Client: The site on this MarR-type helix-turn-helix protein from Micrococcales features a tryptophan amid largely helical surface.

Target: MNRTDVIPSLVLSAYALGRIAAQDAGNDAPAAQWRVLSLLEQAGSRRVGELAAAARTTQPGMTRLLGGLEREGLILRSPDPDDSRATVVDITAQGTSALAAWRAEFRDTLAPRFAALDDEEWAALTRAAEILAAHTATDRTGEPR

Starting antibody Fv: VH: EVQLQESGAELMKPGASVKISCKATGYSIEDDVIEWIKQRPGHSLEWIGEIILEYGKFYYNEKVKGKVTFTADASSNTAYMQLSSLTSEDSAVYYCARRGFTYRYWGQGTTLTVSS VL: DIELTQSPATLSVTPGDSVSLSCRASQSVSNRLHWYQQKSHESPRLLIKYASGLFSGIPSRFSGSGSGTDFTLSINSVETEDFGVYFCQQNKRPPITFGGGTKLDIK

Co-folded model of the target and the binder:
Amino acid sequence: MNRTDVIPSLVLSAYALGRIAAQDAGNDAPAAQWRVLSLLEQAGSRRVGELAAAARTTQPGMTRLLGGLEREGLILRSPDPDDSRATVVDITAQGTSALAAWRAEFRDTLAPRFAALDDEEWAALTRAAEILAAHTATDRTGEPR
Amino acid sequence: EVQLQESGAELMKPGASVKISCKATGYSIEDDVIEWIKQRPGHSLEWIGEIILEYGKFYYNEKVKGKVTFTADASSNTAYMQLSSLTSEDSAVYYCARRGFTYRYWGQGTTLTVSS
Amino acid sequence: DIELTQSPATLSVTPGDSVSLSCRASQSVSNRLHWYQQKSHESPRLLIKYASGLFSGIPSRFSGSGSGTDFTLSINSVETEDFGVYFCQQNKRPPITFGGGTKLDIK
């Protein structure tokens, strides 16, 4: 494989794995939901605008997503104590549990596809994941294992 | 393969404490949600709480506040649940289970009998 | 909390009969309703995920249907190994809850 094809190939394969995990799990929740919960768990309480910026989406889109999450009890919204015009978002215990459950489900759904890999193959995947994590601009939605 | 092995059956007196273990093999407990579930004879499954080592969180059902304490030992890949001040109401089978969106992996259950 | 009501509480059948077990949710859970089997003195076993998805290794005589609030587990031609208790479980809204169970009994 040409060096110029390696990164595009990894990206296409990662998309395919993500789609497989979502379809096999049967989960109808938007993928952006898990990104938001991950950002909150990692960074703590954030303003709505900060979340929209970190997720690279619009503030109206983020507000709509947060409404759904709050209805499910996964986050809480409250006025910022330093600026009552701003809204602060906190992950709830139920949100942290749902995020952890999603990560566990993702691993379980994909694990059979990789059951026959040897130690060298796992080392290569681990190294690739580390390299990609070091060179991505913002997201820390998962850690290599 | 993922397996959860619990400690053996316990016969205890009222007022005592007991510690039930759940040893995982095939996966790291640091990557998973481990839940504890109680089942009294003739009753449905009742959630006790969960250990989420990945995020450093331990969550308990409010009904068991003060009775149940979770601990974990990552080096032995083992989760623990301690029950204190035992009463006959604590007599049940206790399961540990690994949870994603569903409960795919269960321990074999630990039968706790509390009698005077 | 979403309440799951299972019916009947007990169902007595002969091997070879076909049966249907009901689970009704107090509010919509969309397709996020799962079925477990618990045989005497054993831990629960996942049978059906997301209303109708047969879990790996489960015999095809088991099937699930429904969405929203009404769900059915069907067993076509019950075998002697199928006797036990069946639970439904939802994960649409926290907290996760279980139904009270249906006991499938011989005769």

Consultant: All structures and binding effects here are computed, not measured. H: and L: mark heavy- and light-chain residues, numbered sequentially along each chain; target residues have no prefix.

Client: Which direction does binding move with H:Tyr55 to Phe, H:Tyr59 to Trp and H:Phe101 to Pro? H:Tyr55 packs against Glu41, Thr96, Leu99 and Ala100, and H:Tyr59 against Ala93 and Thr96. H:Phe101, in CDR-H3, nestles among Ala25, Asn27, Trp34, Ala101, Trp102 and Glu105.

Consultant: Sharply downward, by prediction, with no reliable pose. Proline lacks both the aromatic ring and the backbone NH, so it may forfeit that packing and a backbone hydrogen bond to Glu105, though the other substitutions could contribute.

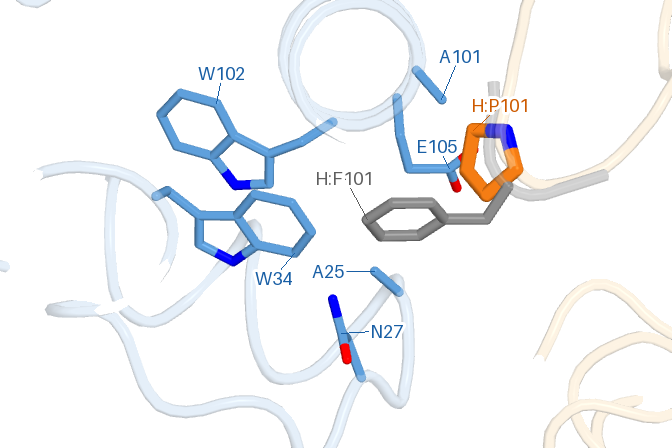
H:Phe101 to Pro, overlaid on the earlier pose near Trp102 and Glu105, with the old side chain gray, the new orange and target residues blue. These views use one predicted model apiece and draw its polar contacts as dashes; the discussion ignores those that don't recur across predictions.

Client: Would H:Asp31 to Asn, H:Tyr55 to Ala and L:Pro94 to Val likely compromise the hold? H:Asp31 makes a backbone hydrogen bond with Arg107, H:Tyr55 covers the Thr96 patch, and L:Pro94 touches Gln94.

Consultant: Unlikely; the predicted hold tightens, making this mutant the running best. H:Asn31 keeps the bond, H:Ala55 touches only Glu41, and H:Asp32 gains a salt bridge to Arg107. L:Val94 adds a backbone hydrogen bond with Gln94, plausibly because it has the NH proline lacks. No single substitution can claim the gain.

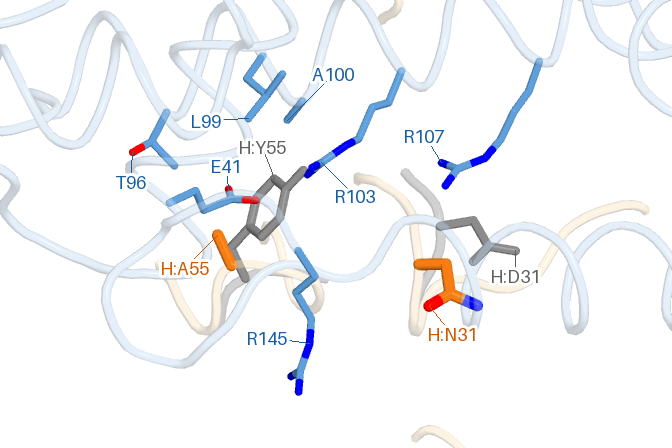
H:Tyr55 to Ala and H:Asp31 to Asn, with Glu41, Thr96 and Arg107.

Client: Do H:Arg98 to Leu, H:Phe101 to Ile, H:Arg104 to Pro and L:Arg93 to Ser hurt binding? The heavy-chain arginines pair with Asp108 and Glu105 respectively, H:Phe101 lies against Trp102, and L:Arg93 bonds to the Glu72 backbone.

Consultant: Yes, predicted binding suffers badly, and no dependable pose emerges. Stripping positive charge and an aromatic ring from CDR-H3 probably suits this acidic helix face poorly.

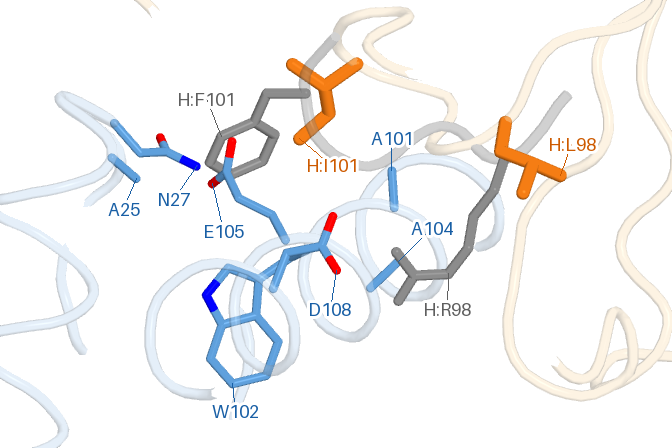
H:Phe101 to Ile and H:Arg98 to Leu, with Trp102, Glu105 and Asp108.

Client: Should I prioritize H:Asp32 to Ala? The aspartate touches Ala104 and pairs with Arg107.

Consultant: No particular reason; predicted binding is about unchanged, so the running best stands. Alanine makes no lasting contact, while H:Asn31 settles against Arg107 and H:Val33 against Ala100. The salt bridge seems dispensable, perhaps because those neighbors compensate.

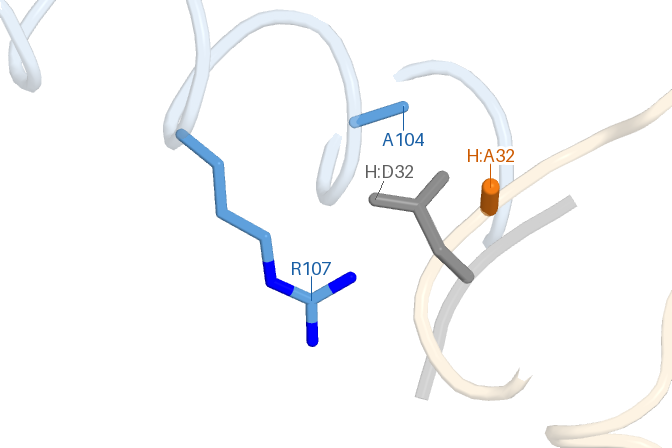
H:Asp32 to Ala, with Ala104 and Arg107.

Client: Which way does binding go with H:Ile52 to Phe, H:Phe101 to Tyr and L:Tyr50 to Leu? H:Ile52 rests on Thr96 and Ala100, H:Phe101 spans from Ala25 to Trp102, and L:Tyr50 grazes the Ala25 to Asn27 stretch.

Consultant: Downward in the predictions. H:Phe52 additionally reaches Glu41 and L:Leu50 meets Gly26, but H:Tyr101 loses Ala25 and Asn27. Elsewhere, H:Glu50 loses its bond to Ser97 and L:Arg32 its salt bridge to Glu72. The added bulk may shift the fit.

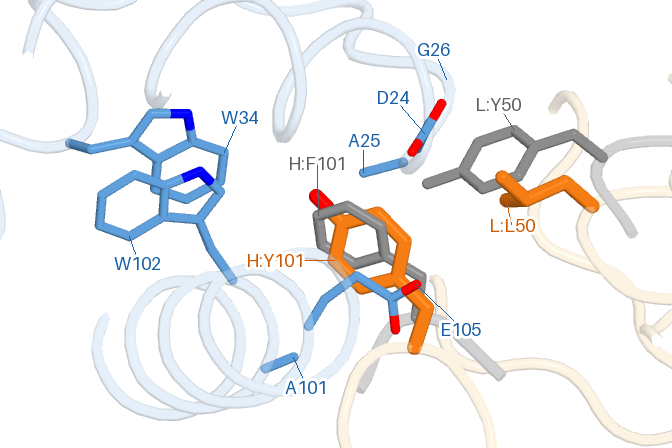
H:Phe101 to Tyr and L:Tyr50 to Leu, with Ala25, Gly26 and Trp102.

Client: Would H:Arg104 to Met, H:Tyr105 to Asp, L:Lys49 to Arg and L:Tyr50 to Phe loosen the hold? H:Arg104 pairs with Glu105, H:Tyr105 skims Asp108, L:Lys49 bonds to the Asp24 backbone, and L:Tyr50 brushes Gly26.

Consultant: Yes, severely, by prediction; the mutant finds no convincing pose. Removing a positive charge and adding a negative one near Glu105 and Asp108 is a plausible cause.

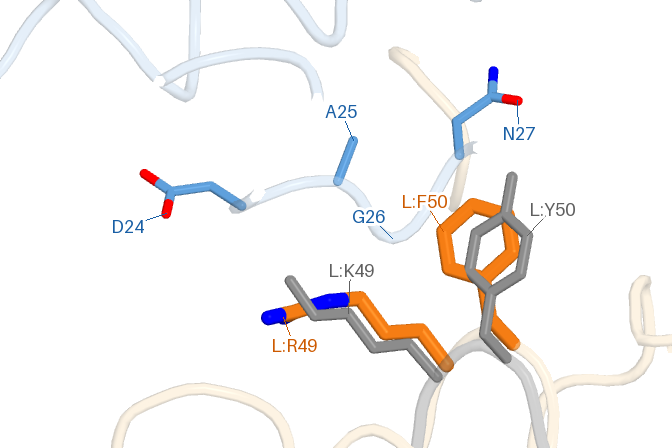
L:Lys49 to Arg and L:Tyr50 to Phe, overlaid on the earlier pose beside Asp24 through Asn27.

Client: Do H:Asp32 to Ser, H:Gly100 to Leu and L:Arg93 to Gln hurt? H:Asp32 pairs with Arg107, H:Gly100 lightly touches Ala101, Ala104 and Glu105, and L:Arg93 bonds to the Glu72 backbone.

Consultant: No, computed binding is essentially unchanged, and none is kept. H:Leu100 packs against Ala104, Glu105 and Asp108, while H:Ser32 and L:Gln93 give up their predecessors' polar links and L:Val94 loses its bond to Gln94. Gains and losses may cancel.

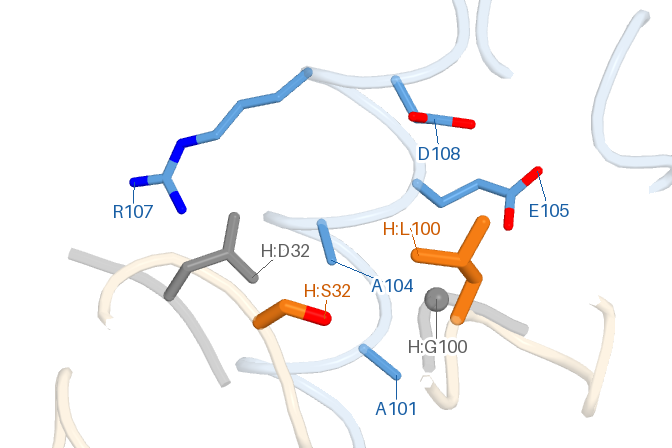
H:Gly100 to Leu and H:Asp32 to Ser, with Ala104, Arg107 and Asp108.

Client: Does H:Val33 to Asn deserve priority? This CDR-H1 valine only brushes Ala104.

Consultant: Yes; predicted binding rises, and this becomes the running best. Asparagine merely skims Ala100 and Ala104, H:Arg98 now sits near the like-charged Arg107, and L:Arg32 loses its Glu72 salt bridge. The contacts do not explain the gain.

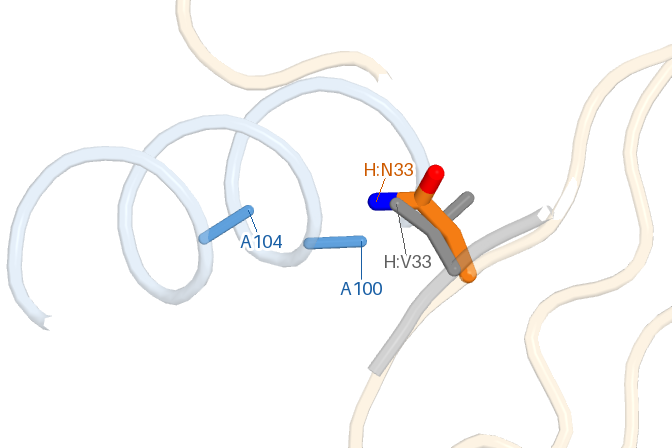
H:Val33 to Asn, with Ala100 and Ala104.

Client: Where does binding move with L:Arg93 to Gln alone? The arginine bonds to the Glu72 backbone and leans on Gln94.

Consultant: Nowhere; the prediction stays about flat, so arginine remains. Glutamine only grazes Gln94, suggesting that the lost bond contributes little.

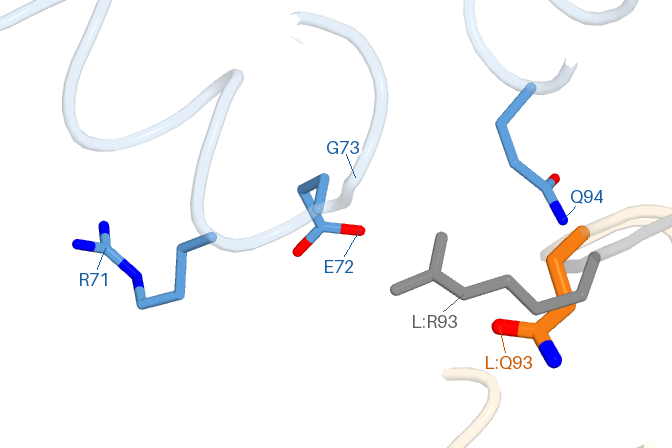
L:Arg93 to Gln, with Glu72 and Gln94.

Client: Would H:Phe101 to Thr, L:Ser52 to Thr and L:Arg93 to Gln compromise the hold? H:Phe101 still meets Ala25, Asn27, Ala101, Trp102 and Glu105, L:Ser52 has no regular partner, and L:Arg93 contacts Glu72 and Gln94.

Consultant: Yes, the modelled hold weakens. H:Thr101 adds a hydrogen bond to Glu105 but abandons the other partners. Since L:Gln93 is neutral alone and L:Thr52 makes no steady contact, losing the ring's packing is the likeliest cause.

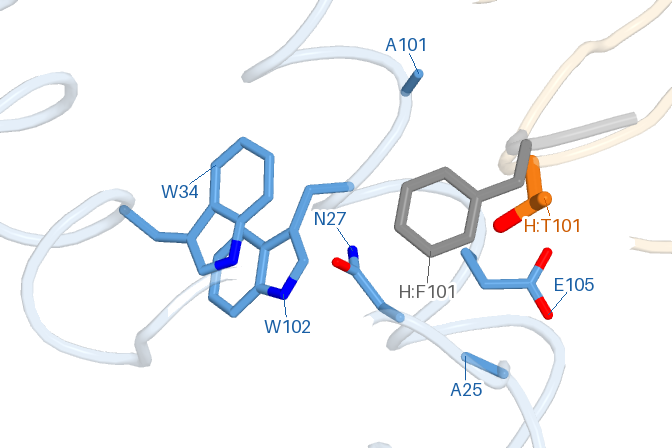
H:Phe101 to Thr, with Ala25, Trp102 and Glu105.

Client: Do L:Tyr50 to Arg, L:Asn91 to Asp, L:Lys92 to Tyr and L:Val94 to Ile hurt binding? L:Tyr50 skims Ala25 and Gly26, L:Asn91 has no steady partner, L:Lys92 pairs with Glu72, and L:Val94 contacts Gln94 and Ser97.

Consultant: No, they are predicted to help, giving a new running best. L:Arg50 bonds to the Gly26 backbone, L:Tyr92 hydrogen-bonds to Glu72, and L:Asp91 stays out of contact. L:Ile94 keeps its backbone bond and packs across Ala93, Gln94 and Ser97, while framework L:Lys49 gains a salt bridge to Glu105. Fuller packing and new polar links may share the credit.

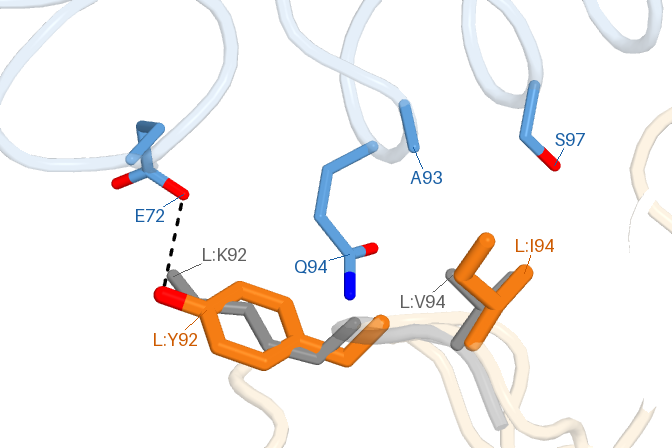
L:Val94 to Ile and L:Lys92 to Tyr, with Glu72, Ala93, Gln94 and Ser97.

Client: Should I prioritize H:Asn31 to Asp, H:Asp32 to Asn, H:Gly100 to Leu and L:Asn31 to Thr? H:Asn31 and H:Asp32 engage Arg107, H:Gly100 sits lightly by Ala104, and L:Asn31 grazes Asp28.

Consultant: No, deprioritize them; predicted binding falls steeply. H:Asp31 keeps the backbone bond, H:Asn32 touches Ala104 without a salt bridge, and L:Thr31 loses contact. H:Leu100 again packs against Ala104, Glu105 and Asp108, and H:Arg98 loses its grip on Ala104. Crowding is possible, but this leucine is tolerated in an earlier mutant, and the contacts leave so large a drop unexplained.

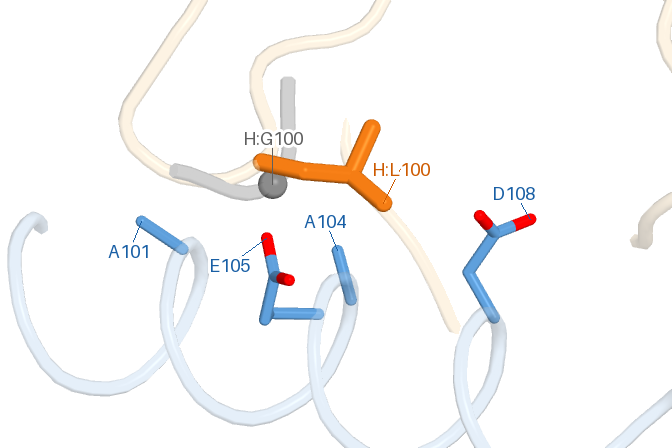
H:Gly100 to Leu, with Ala101, Ala104, Glu105 and Asp108.

Client: Which direction does binding take with H:Ile52 to Leu, H:Tyr59 to Lys, H:Arg98 to Ile and H:Phe101 to Met? The CDR-H2 pair flanks Thr96, H:Arg98 holds Ala104 and Asp108, and H:Phe101 rests against Trp102.

Consultant: Far downward, as computed, with no trustworthy pose. Flexible methionine may replace a flat ring poorly, and isoleucine cannot pair with Asp108, but the effects are inseparable.

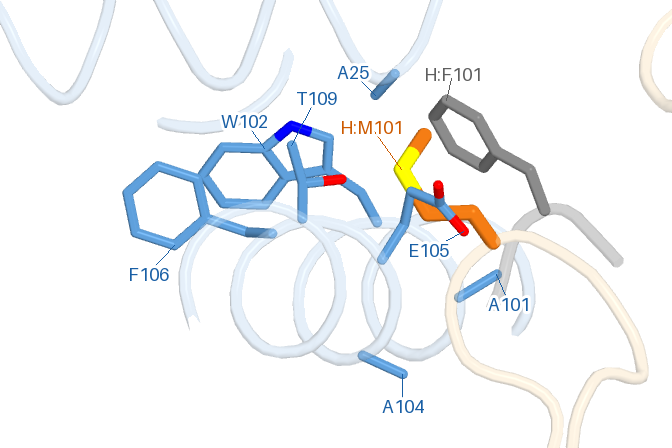
H:Phe101 to Met, overlaid on the earlier pose near Ala25, Trp102 and Glu105.

Client: Would H:Tyr59 to Lys, H:Arg98 to Gln, H:Arg99 to Ser and H:Gly100 to Lys compromise the hold? H:Tyr59 covers Ala93 and Thr96, H:Arg98 pairs with Asp108, H:Arg99 bonds to Ser97, and H:Gly100 skims Ala104.

Consultant: Yes, heavily, in the predictions, and the pose is again uncertain. H:Phe101 is retained, so it apparently cannot suffice alone; the lost arginine contacts and tyrosine packing are reasonable suspects.

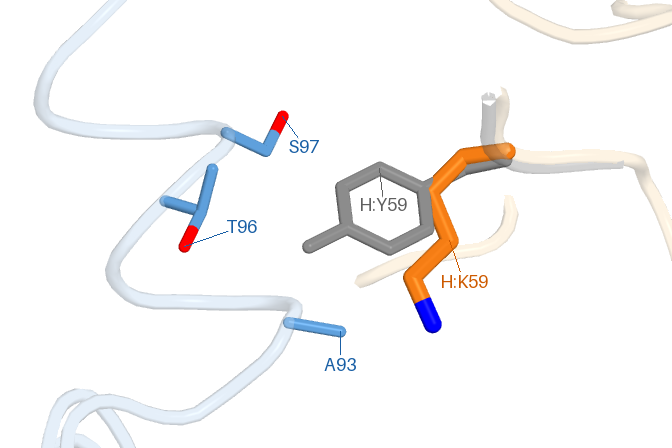
H:Tyr59 to Lys, overlaid on the earlier pose beside Ala93, Thr96 and Ser97.

Client: Which design is best overall?

Consultant: The one carrying H:Asn31, H:Asn33, H:Ala55, L:Arg50, L:Asp91, L:Tyr92 and L:Ile94. It is predicted to bind far better than the start, with a confidently modelled interface.

Final sequence: VH: EVQLQESGAELMKPGASVKISCKATGYSIENDNIEWIKQRPGHSLEWIGEIILEAGKFYYNEKVKGKVTFTADASSNTAYMQLSSLTSEDSAVYYCARRGFTYRYWGQGTTLTVSS VL: DIELTQSPATLSVTPGDSVSLSCRASQSVSNRLHWYQQKSHESPRLLIKRASGLFSGIPSRFSGSGSGTDFTLSINSVETEDFGVYFCQQDYRIPITFGGGTKLDIK

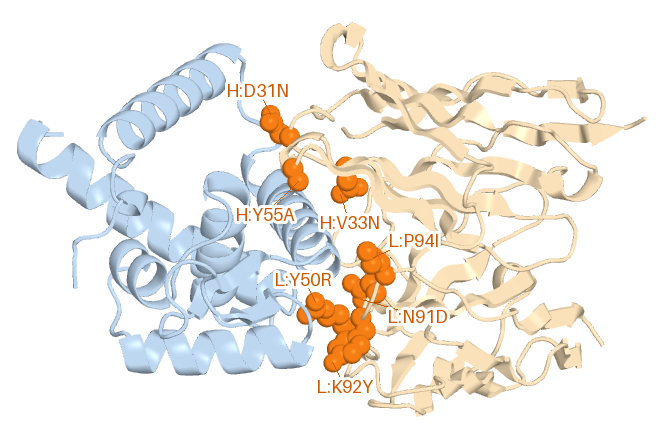
The final complex, with the target pale blue, the binder pale orange and side chains differing from the start as orange spheres.

Client: What does this target want from a binder?

Consultant: The predictions favor H:Phe101 against Ala101 and Trp102, with positive side chains at H:Arg98, H:Arg104 and L:Lys49 facing Asp108 and Glu105. Along the Ala93 to Ala100 surface, they favor packing from H:Ile52, H:Tyr59 and L:Ile94, plus hydrogen bonds to Ser97 from H:Glu50 and H:Arg99. L:Arg50 and L:Tyr92 supply hydrogen bonds toward Gly26 and Glu72, although this support comes from grouped substitutions. Asparagine is favored over valine at H:33, while H:32 and L:93 tolerate some change and H:55 needs no ring. They disfavor replacing H:Phe101 or stripping the CDR-H3 arginines: every mutant that does either is predicted to bind worse.